# Editing a nanobody against a Prevotella YhcH/YjgK/YiaL protein

The starting design is a nanobody modelled against a YhcH/YjgK/YiaL family protein from an unclassified Prevotella. All structures and outcomes here are computed, and none has been measured.

Target sequence: MVIDTIENLEKYVSLNPLFKDVVEFIKSNRLDDLEVGKYAIKGADLFVNIQMAKCKSKDIALLETHKKMIDIQIPLSAPETYGYTPLCDLPEAEYNEEKDITKYAGEANTYVTCKPGEFAIFFPQDGHAPCISGEAEIKKAIFKVLA

Starting nanobody: QVQLVESGGGLVQAGGSLRLSCAASGRTDLISMMGWFRQAPGKEREIVGAIFITNGAKYYADSVRGRVTISRDYAQNTVYLQMNSLKPEDTAVYYCAALEVIFDDDTDTSYDELYWGQGTQVTVSS

Predicted structure:
């Protein structure tokens, strides 16, 4: 898991061959101004979803992992809290291959808040519970990056 | 579109046992998880335990670990919470919950929809 400011995202480009393209997309676009939708950047290997996410309280947020894709999550309108638990601390659960997701019940080991102007990177080993907030909805960007 | 009906709450002496049940009806084919939450007066609602429908994996909160068991009747879409060695601090309204994971194929995203029962009171006297 990596959490930092958007200005520092370029310091992490050595972690994945497509992260430079994420940085370039952010430099070329104001994410705040993009309409809700899916934007392909490098075919199926790199895309971004701009969405109005429904928020939930901490006690009902589920942890999830992805095997194929890395998440770079960026809150745009208000702070977002993420639950975090490393995969080694998660019980075995069935992977949905079609949707690239595994869901887990239980409280996260740690909760961290990102505000607009910050990002969170979740790798396949990073169990995360997104969309925790006191807001009804938040605008956010979710980059999906081939791991 | 999912309806949850709880039963089995009541008054019990400390050290006693209760079995709560939750029957799910309606569009139950997309439910991925069922579980139990509780809310004591003046406290936030907290998870007690859950069962994942597809693989039977179970979770229990630390505060109840070793004292509760979740089970499922697959034929009747019913989830049970067996609570043993009850303590006064277990006094709360107990809610059944069911989770549907909704996938949006247009954006390749998912979001969670949570359904709640009406709650059943559990009171543990000293």
């Amino acid at each position: 898991m990596v959490i930092d400011t958007i200005e520092n995202l370029e310091k992490y480009v050595s972690l994945n061959p497509l992260f430079k393209d994420v940085v370039e997309f952010i430099k070329s676009n104001r994410l705040d101004d993009l309409e809700v939708g899916k934007y392909a950047i490098k075919g199926a290997d790199l895309f971004v979803n701009i969405q109005m996410a429904k928020c939930k309280s901490k006690d009902i947020a589920l942890l999830e992992t992805h095997k194929k894709m890395i998440d770079i999550q960026i809150p745009l309108s208000a702070p977002e809290t993420y639950g975090y638990t490393p995969l080694c601390d998660l019980p075995e659960a069935e992977y949905n291959e079609e949707k690239d997701i595994t869901k887990y019940a239980g409280e996260a080991n740690t909760y961290v808040t990102c505000k607009p102007g910050e990002f969170a990177i979740f790798f396949p080993q990073d169990g995360h519970a997104p969309c925790i907030s006191g807001e009804a909805e938040i605008k956010k960007a979710i980059f999906k990056v081939l791991a | 579109q999912v309806q949850l009906v709880e039963s089995g709450g009541g008054l019990v002496q400390a050290g006693g046992s209760l079995r709560l049940s939750c029957a799910a009806s309606g569009r139950t084919d997309l439910i991925s998880m069922m579980g139990w939450f509780r809310q004591a007066p003046g406290k936030e609602r907290e998870i007690v335990g859950a069962i994942f429908i597809t693989n039977g994996a179970k979770y229990y909160a630390d505060s109840v670990r070793g004292r509760v068991t979740i089970s499922r009747d697959y034929a009747q879409n019913t989830v049970y919470l067996q609570m043993n060695s009850l303590k006064p601090e277990d006094t709360a309204v107990y809610y059944c919950a069911a989770l549907e994971v909704i996938f949006d194929d247009d954006t390749d995203t998912s979001y969670d929809e949570l359904y709640w029962g009406q709650g059943t009171q559990v009171t543990v006297s000293s």

Residues are numbered sequentially along each chain, without an antibody numbering scheme.

CDR3 supplies most of the interface. Its aspartates form salt bridges with target lysines: D105 with K99, D108 with K38, and D112 with K56 and K103. The binder's M33 and L99 rest against the target's L62, while its L114 and W116 cover I60. From CDR2, F52 and Y59 lie along the target's K103 to G106, and T54 and N55 meet E94.

## Design 1: F103L and L114I

With the CDR3 edits F103L and L114I, predicted affinity is about unchanged. The smaller L103 still touches the target's K99 but no longer I101, and the binder's I114 only grazes I60. The binder's D105 loses its salt bridge, while its L99 and V101 gain contacts that may compensate. The starting design remains the best design so far.

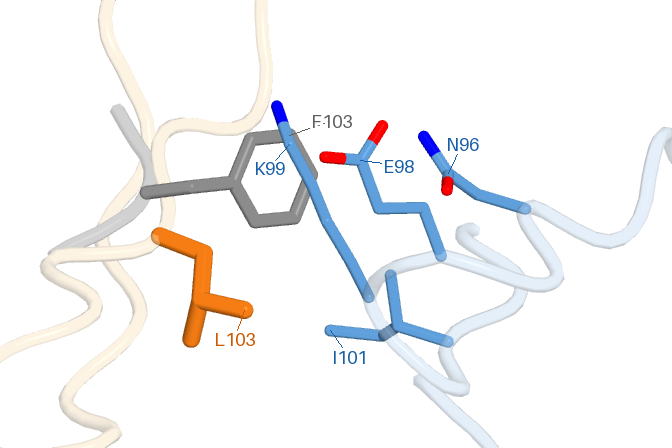
F103L near the target's K99 and I101, with the old side chain gray, the new one orange and target residues blue. Dashes in these pictures mark polar contacts in a single prediction; some don't hold up in repeat predictions, and the text doesn't count them.

## Design 2: T107L

T107L, in CDR3, ranks about level with the starting design and is not kept. The backbone hydrogen bond from T107 to the target's N49 gives way to leucine packing against G37, and the binder's T109 also leaves N49. The contacts with N49 therefore seem replaceable.

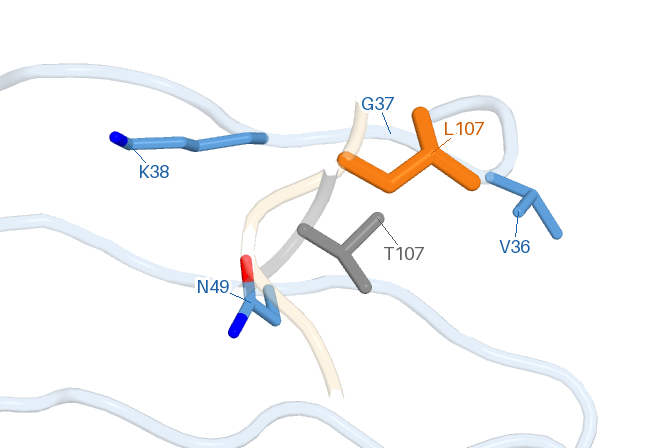
T107L beside the target's G37, K38 and N49.

## Design 3: M33L

The CDR1 edit M33L leaves the modelled interface about as good as before. Methionine lies against the target's L62, whereas the shorter, branched leucine merely brushes A105. The binder's T107 picks up a contact with G37. Methionine stays, although its packing appears dispensable.

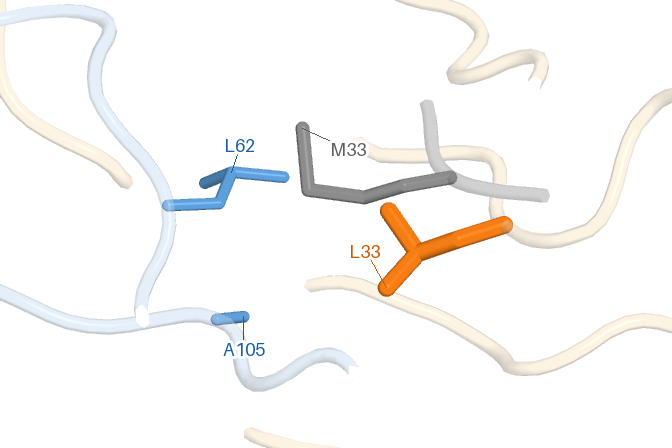
M33L with the target's L62 and A105.

## Design 4: D112Q

With D112Q in CDR3, the nanobody is expected to be a far weaker binder. Aspartate bridges the target's K56 and K103, and with glutamine the model finds no reliable placement for the nanobody. Glutamine can form hydrogen bonds but is longer and uncharged, which suggests that these lysines need a compact, negative partner. D112 stays.

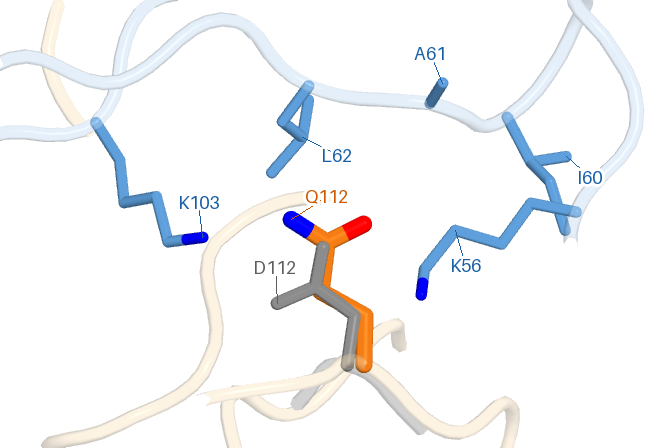
D112Q among the target's K56, L62 and K103.

## Design 5: Y59A and L114Y

Combining Y59A in CDR2 with L114Y in CDR3 makes little difference to the ranking. Alanine keeps contact with the target's A105 but gives up G106. Y114 hydrogen-bonds to the backbone of the target's I60 and lies against L62, and the binder's F52, T54 and T107 add packing. Gains may offset losses, and neither edit is kept.

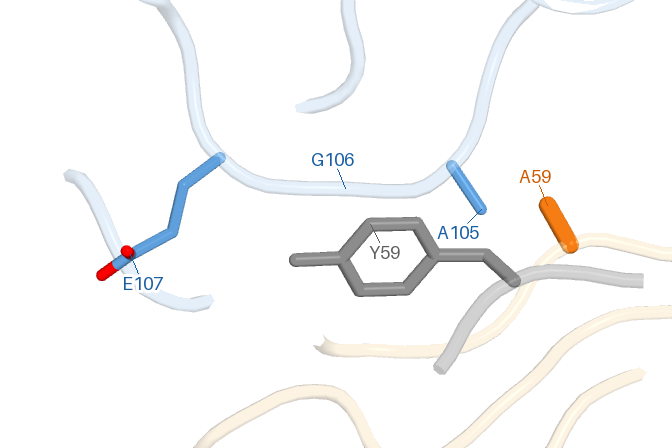
Y59A next to the target's A105, G106 and E107.

## Design 6: F52S and D112H

Predicted affinity falls sharply with F52S in CDR2 and D112H in CDR3. Serine removes the ring that lies on the target's K103 and Y104, and mostly neutral histidine replaces the partner of K56 and K103. No dependable pose emerges, and both edits are dropped. Losing D112 could explain this alone, so the value of F52 remains uncertain.

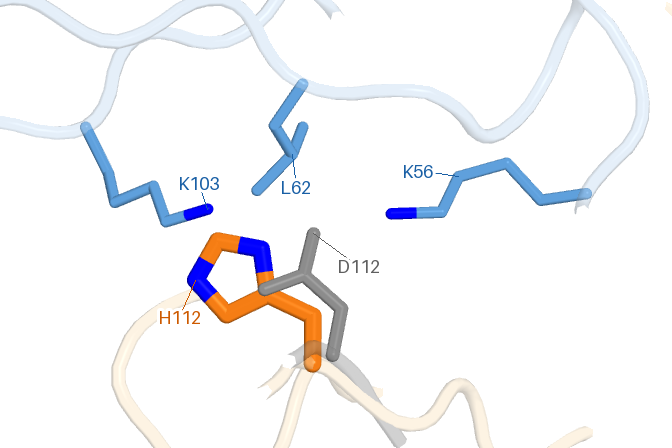
D112H laid onto the earlier pose, near the target's K56, L62 and K103.

## Design 7: T107N and E113W

The CDR3 pair T107N and E113W ranks far lower and is discarded. Beforehand, T107 bonds to the target's N49 and E113 lightly touches K54; afterwards, the placement is uncertain. Exchanging an acid for a bulky ring near a lysine may be costly, but the two edits cannot be separated.

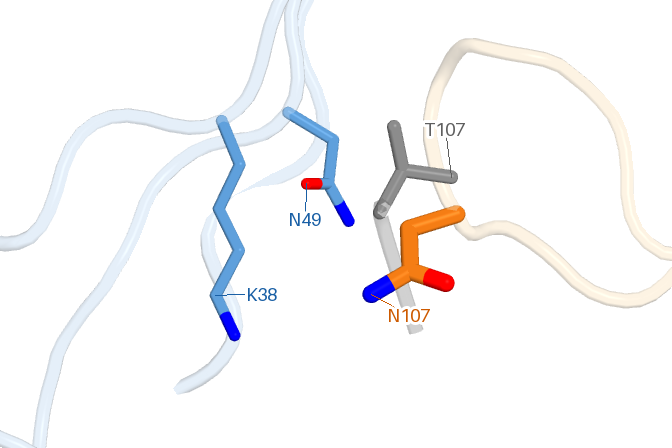
T107N laid onto the earlier pose, beside the target's K38 and N49.

## Design 8: S110D and Y111F

The modelled interface deteriorates with S110D and Y111F, both in CDR3. S110 only skims the target's I101 and K103, as Y111 does K54, yet the variant has no trustworthy pose. Such light contacts do not explain the loss. Adding an acid near lysines is evidently no guarantee of a gain, and neither edit is kept.

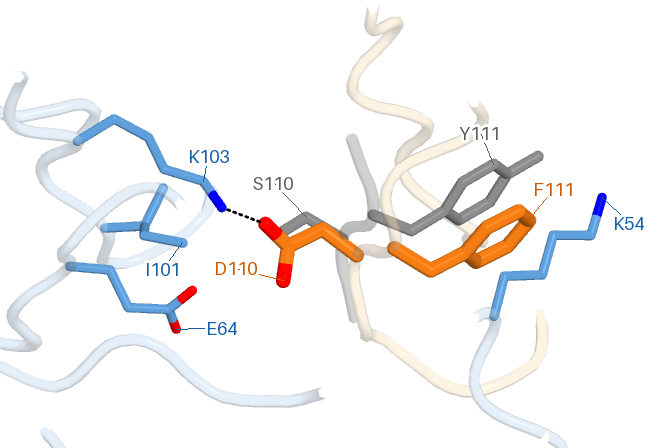
S110D and Y111F near the target's K54, E64, I101 and K103.

## Design 9: F103I and D112K

F103I and D112K together are expected to give a much weaker binder. The edits remove the CDR3 ring resting on the target's K99 and I101 and put a positive charge where aspartate pairs with K56 and K103. The model cannot place this variant confidently. Repulsion is a plausible cause, though F103I may contribute, and both are set aside.

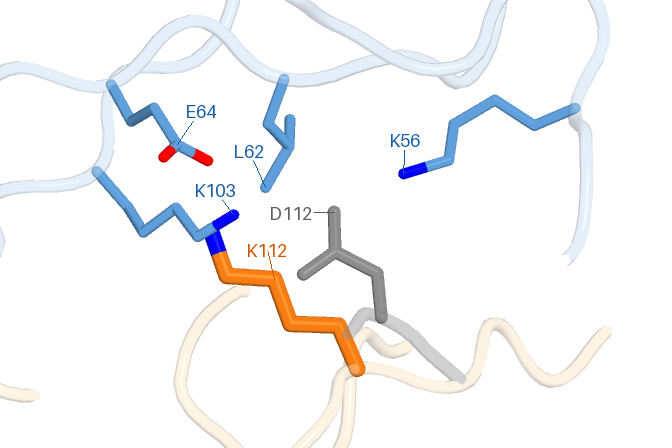
D112K laid onto the earlier pose, among the target's K56, E64 and K103.

## Design 10: T54S and S110T

Predicted affinity holds roughly steady with T54S in CDR2 and S110T in CDR3. Serine retains a hydroxyl and the hydrogen bond to the target's E94, and T110 now rests against K99. The binder's D108 adds packing on K38, while its V101 and F103 lose some. These conservative edits are not carried forward.

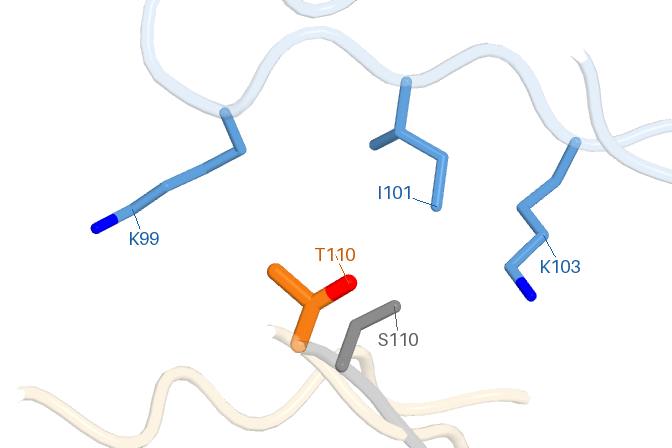
S110T with the target's K99, I101 and K103.

## Design 11: A57D and T107G

A57D in CDR2, paired with T107G in CDR3, ranks lower and yields no reliable pose. A57 sits at the edge of the target's E92, which an aspartate might repel. Glycine could also loosen the loop where T107 bonds to N49. Either edit may be responsible, and both are dropped.

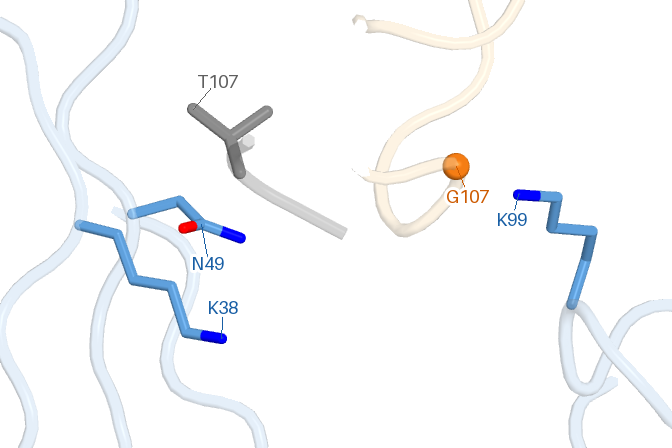
T107G laid onto the earlier pose, near the target's K38, N49 and K99.

## Design 12: D106T

The CDR3 edit D106T has no clear effect on the ranking. Aspartate makes only a glancing contact with the target's K38, and threonine has no consistent partner. Unlike D112, this acid seems to contribute little. The starting design is still the best design so far.

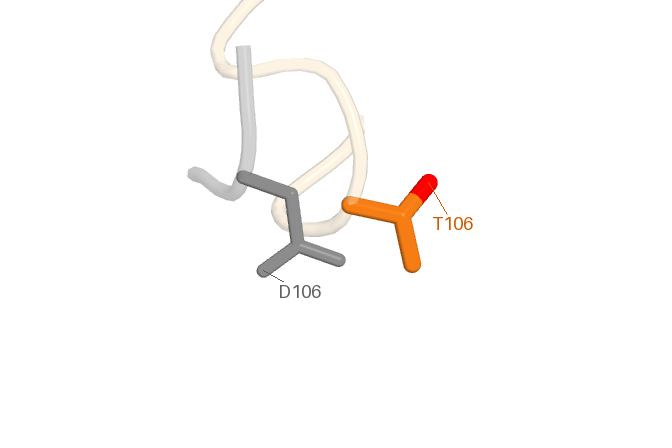
D106T, with no target residue close enough to be drawn.

## Design 13: Y59N and D112N

With Y59N in CDR2 and D112N in CDR3, predicted affinity falls steeply. The ring over the target's A105 and G106 is gone, as is the charge facing K56 and K103, and the pose becomes unreliable. Asparagine is nearly the shape of aspartate, and design 5 tolerates losing Y59, so the missing charge is the likelier cause. Neither edit is kept.

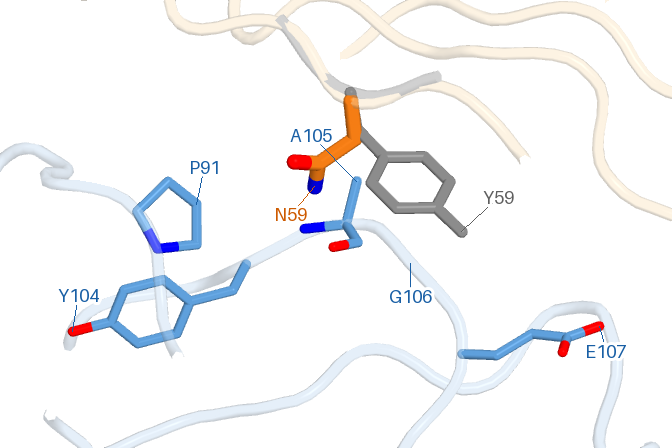
Y59N laid onto the earlier pose, beside the target's Y104, A105 and G106.

## Design 14: D106E and L114D

The CDR3 edits D106E and L114D are expected to make a far stronger binder. E106 remains on the fringe of the target's K38, and D114 lies against I60 as leucine did. The new contacts come from the framework: F37 meets the target's D59, and R45 hydrogen-bonds to S57. The binder's T54 loses its bond to E94.

Extra negative charge may suit this lysine-rich surface, but neither edit is tested alone. Both are kept in the new best design so far.

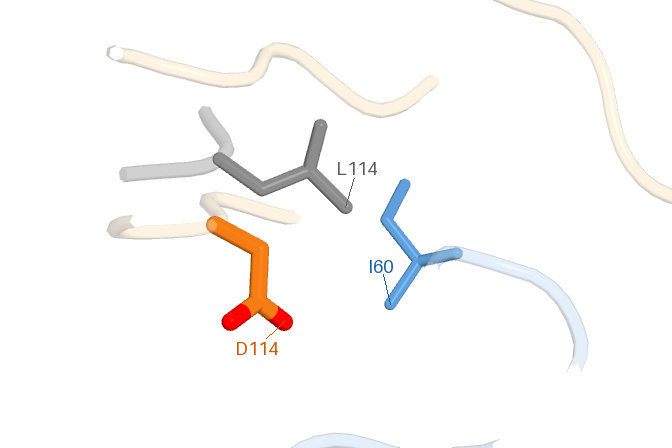
L114D against the target's I60.

## Design 15: T54K and V101I

Adding T54K in CDR2 and V101I in CDR3 improves the modelled interface. Binder position 54 has no consistent partner before or after. At binder position 101, isoleucine keeps valine's contact with the target's K103 and also reaches L62. Its extra carbon may fill that space better, although T54K could share the credit. This becomes the best design so far.

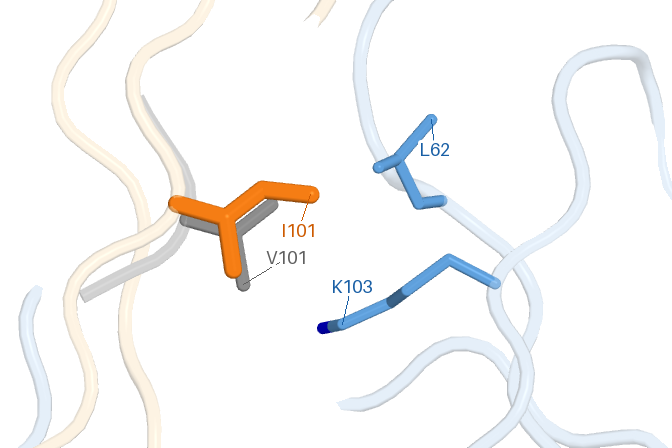
V101I beside the target's L62 and K103.

## Design 16: L99E and T107G

The CDR3 pair L99E and T107G ranks far below design 15, and the nanobody adopts a different pose. The binder's L99 covers the target's I60 and L62, whereas glutamate finds no lasting contact. G107 leaves N49 and just brushes K56 and E64. A charge probably suits the hydrophobic patch poorly, but T107G also features in the lower-ranked design 11. Both edits are dropped.

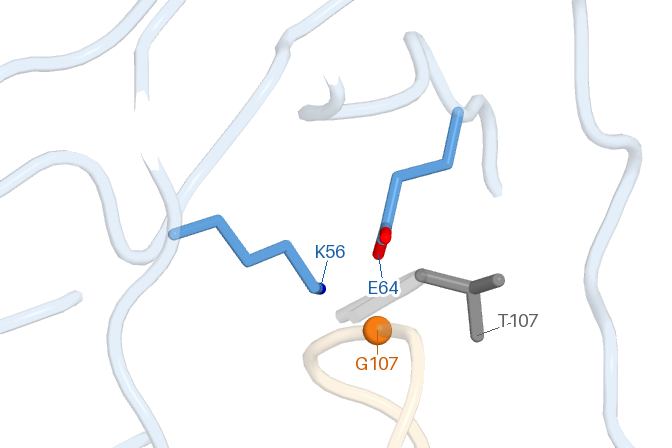
T107G near the target's K56 and E64, with the old binder laid onto the new pose.

## Design 17: D112N and D114R

Predicted affinity drops far below that of design 15 with D112N and D114R. The first edit neutralizes the partner of the target's K56 and K103, and the second puts a positive charge beside I60. No convincing pose remains, probably because this stretch of CDR3 no longer complements the lysines. Both aspartates stay.

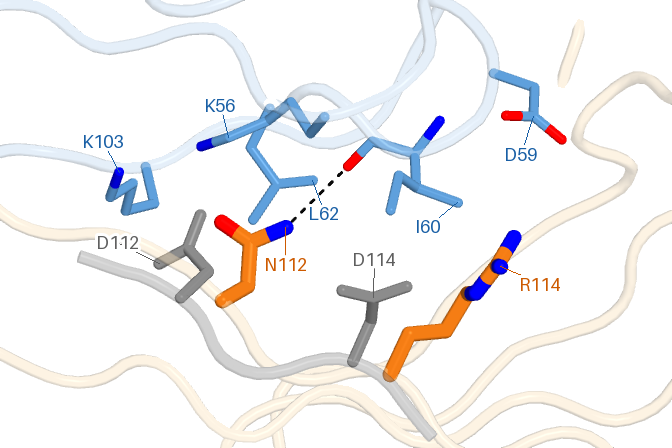
D112N and D114R near the target's K56, I60 and K103.

## Design 18: L99V

With L99V in CDR3, the nanobody ranks higher than design 15. Valine keeps leucine's contact with the target's I60 but gives up L62. The binder's D114 now forms a salt bridge with K56, D112 packs against that same lysine, and T107 meets K38. A smaller hydrophobic side chain may let the loop settle closer to these lysines. The edit is kept.

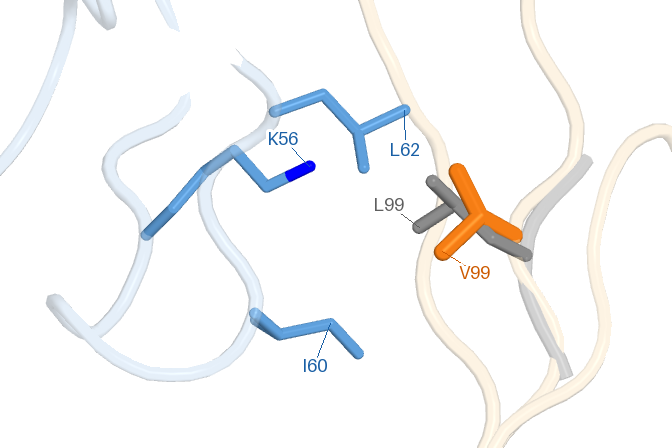
L99V with the target's K56, I60 and L62.

## What this target wants from a binder

Design 18 is the best overall, carrying T54K, L99V, V101I, D106E and L114D. It ranks far above the starting design and has a confidently predicted interface.

Final nanobody: QVQLVESGGGLVQAGGSLRLSCAASGRTDLISMMGWFRQAPGKEREIVGAIFIKNGAKYYADSVRGRVTISRDYAQNTVYLQMNSLKPEDTAVYYCAAVEIIFDDETDTSYDEDYWGQGTQVTVSS

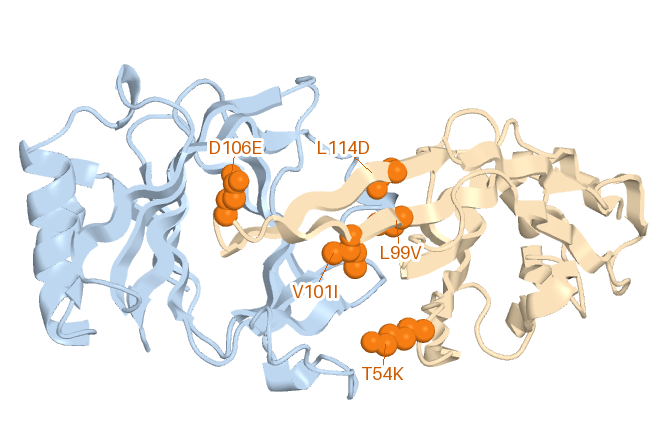
The final complex, with the target pale blue, the binder pale orange and side chains that differ from the start as orange spheres.

The predictions favor acidic CDR3 side chains placed against the target's lysines. The clearest case is D112, which pairs with K56 and K103: every design replacing it ranks far lower. In the final model, the binder's D114 also pairs with K56, D105 with K99, D108 with K38 and E113 with K54.

The target's I60 and L62 appear to suit hydrophobic partners, with valine favored at binder position 99 and, less certainly, isoleucine at 101. The framework extends the interface through F37 and W116 on the target's I60 and R45 on S57 and D59. The binder's F52, Y59 and F103 add aromatic packing, though none is shown to be essential.

Above all, the predictions argue against neutralizing or reversing the charge at binder position 112. Paired edits also suggest avoiding a charge at 99, glycine at 107, tryptophan at 113 and arginine at 114, although their separate effects are unknown.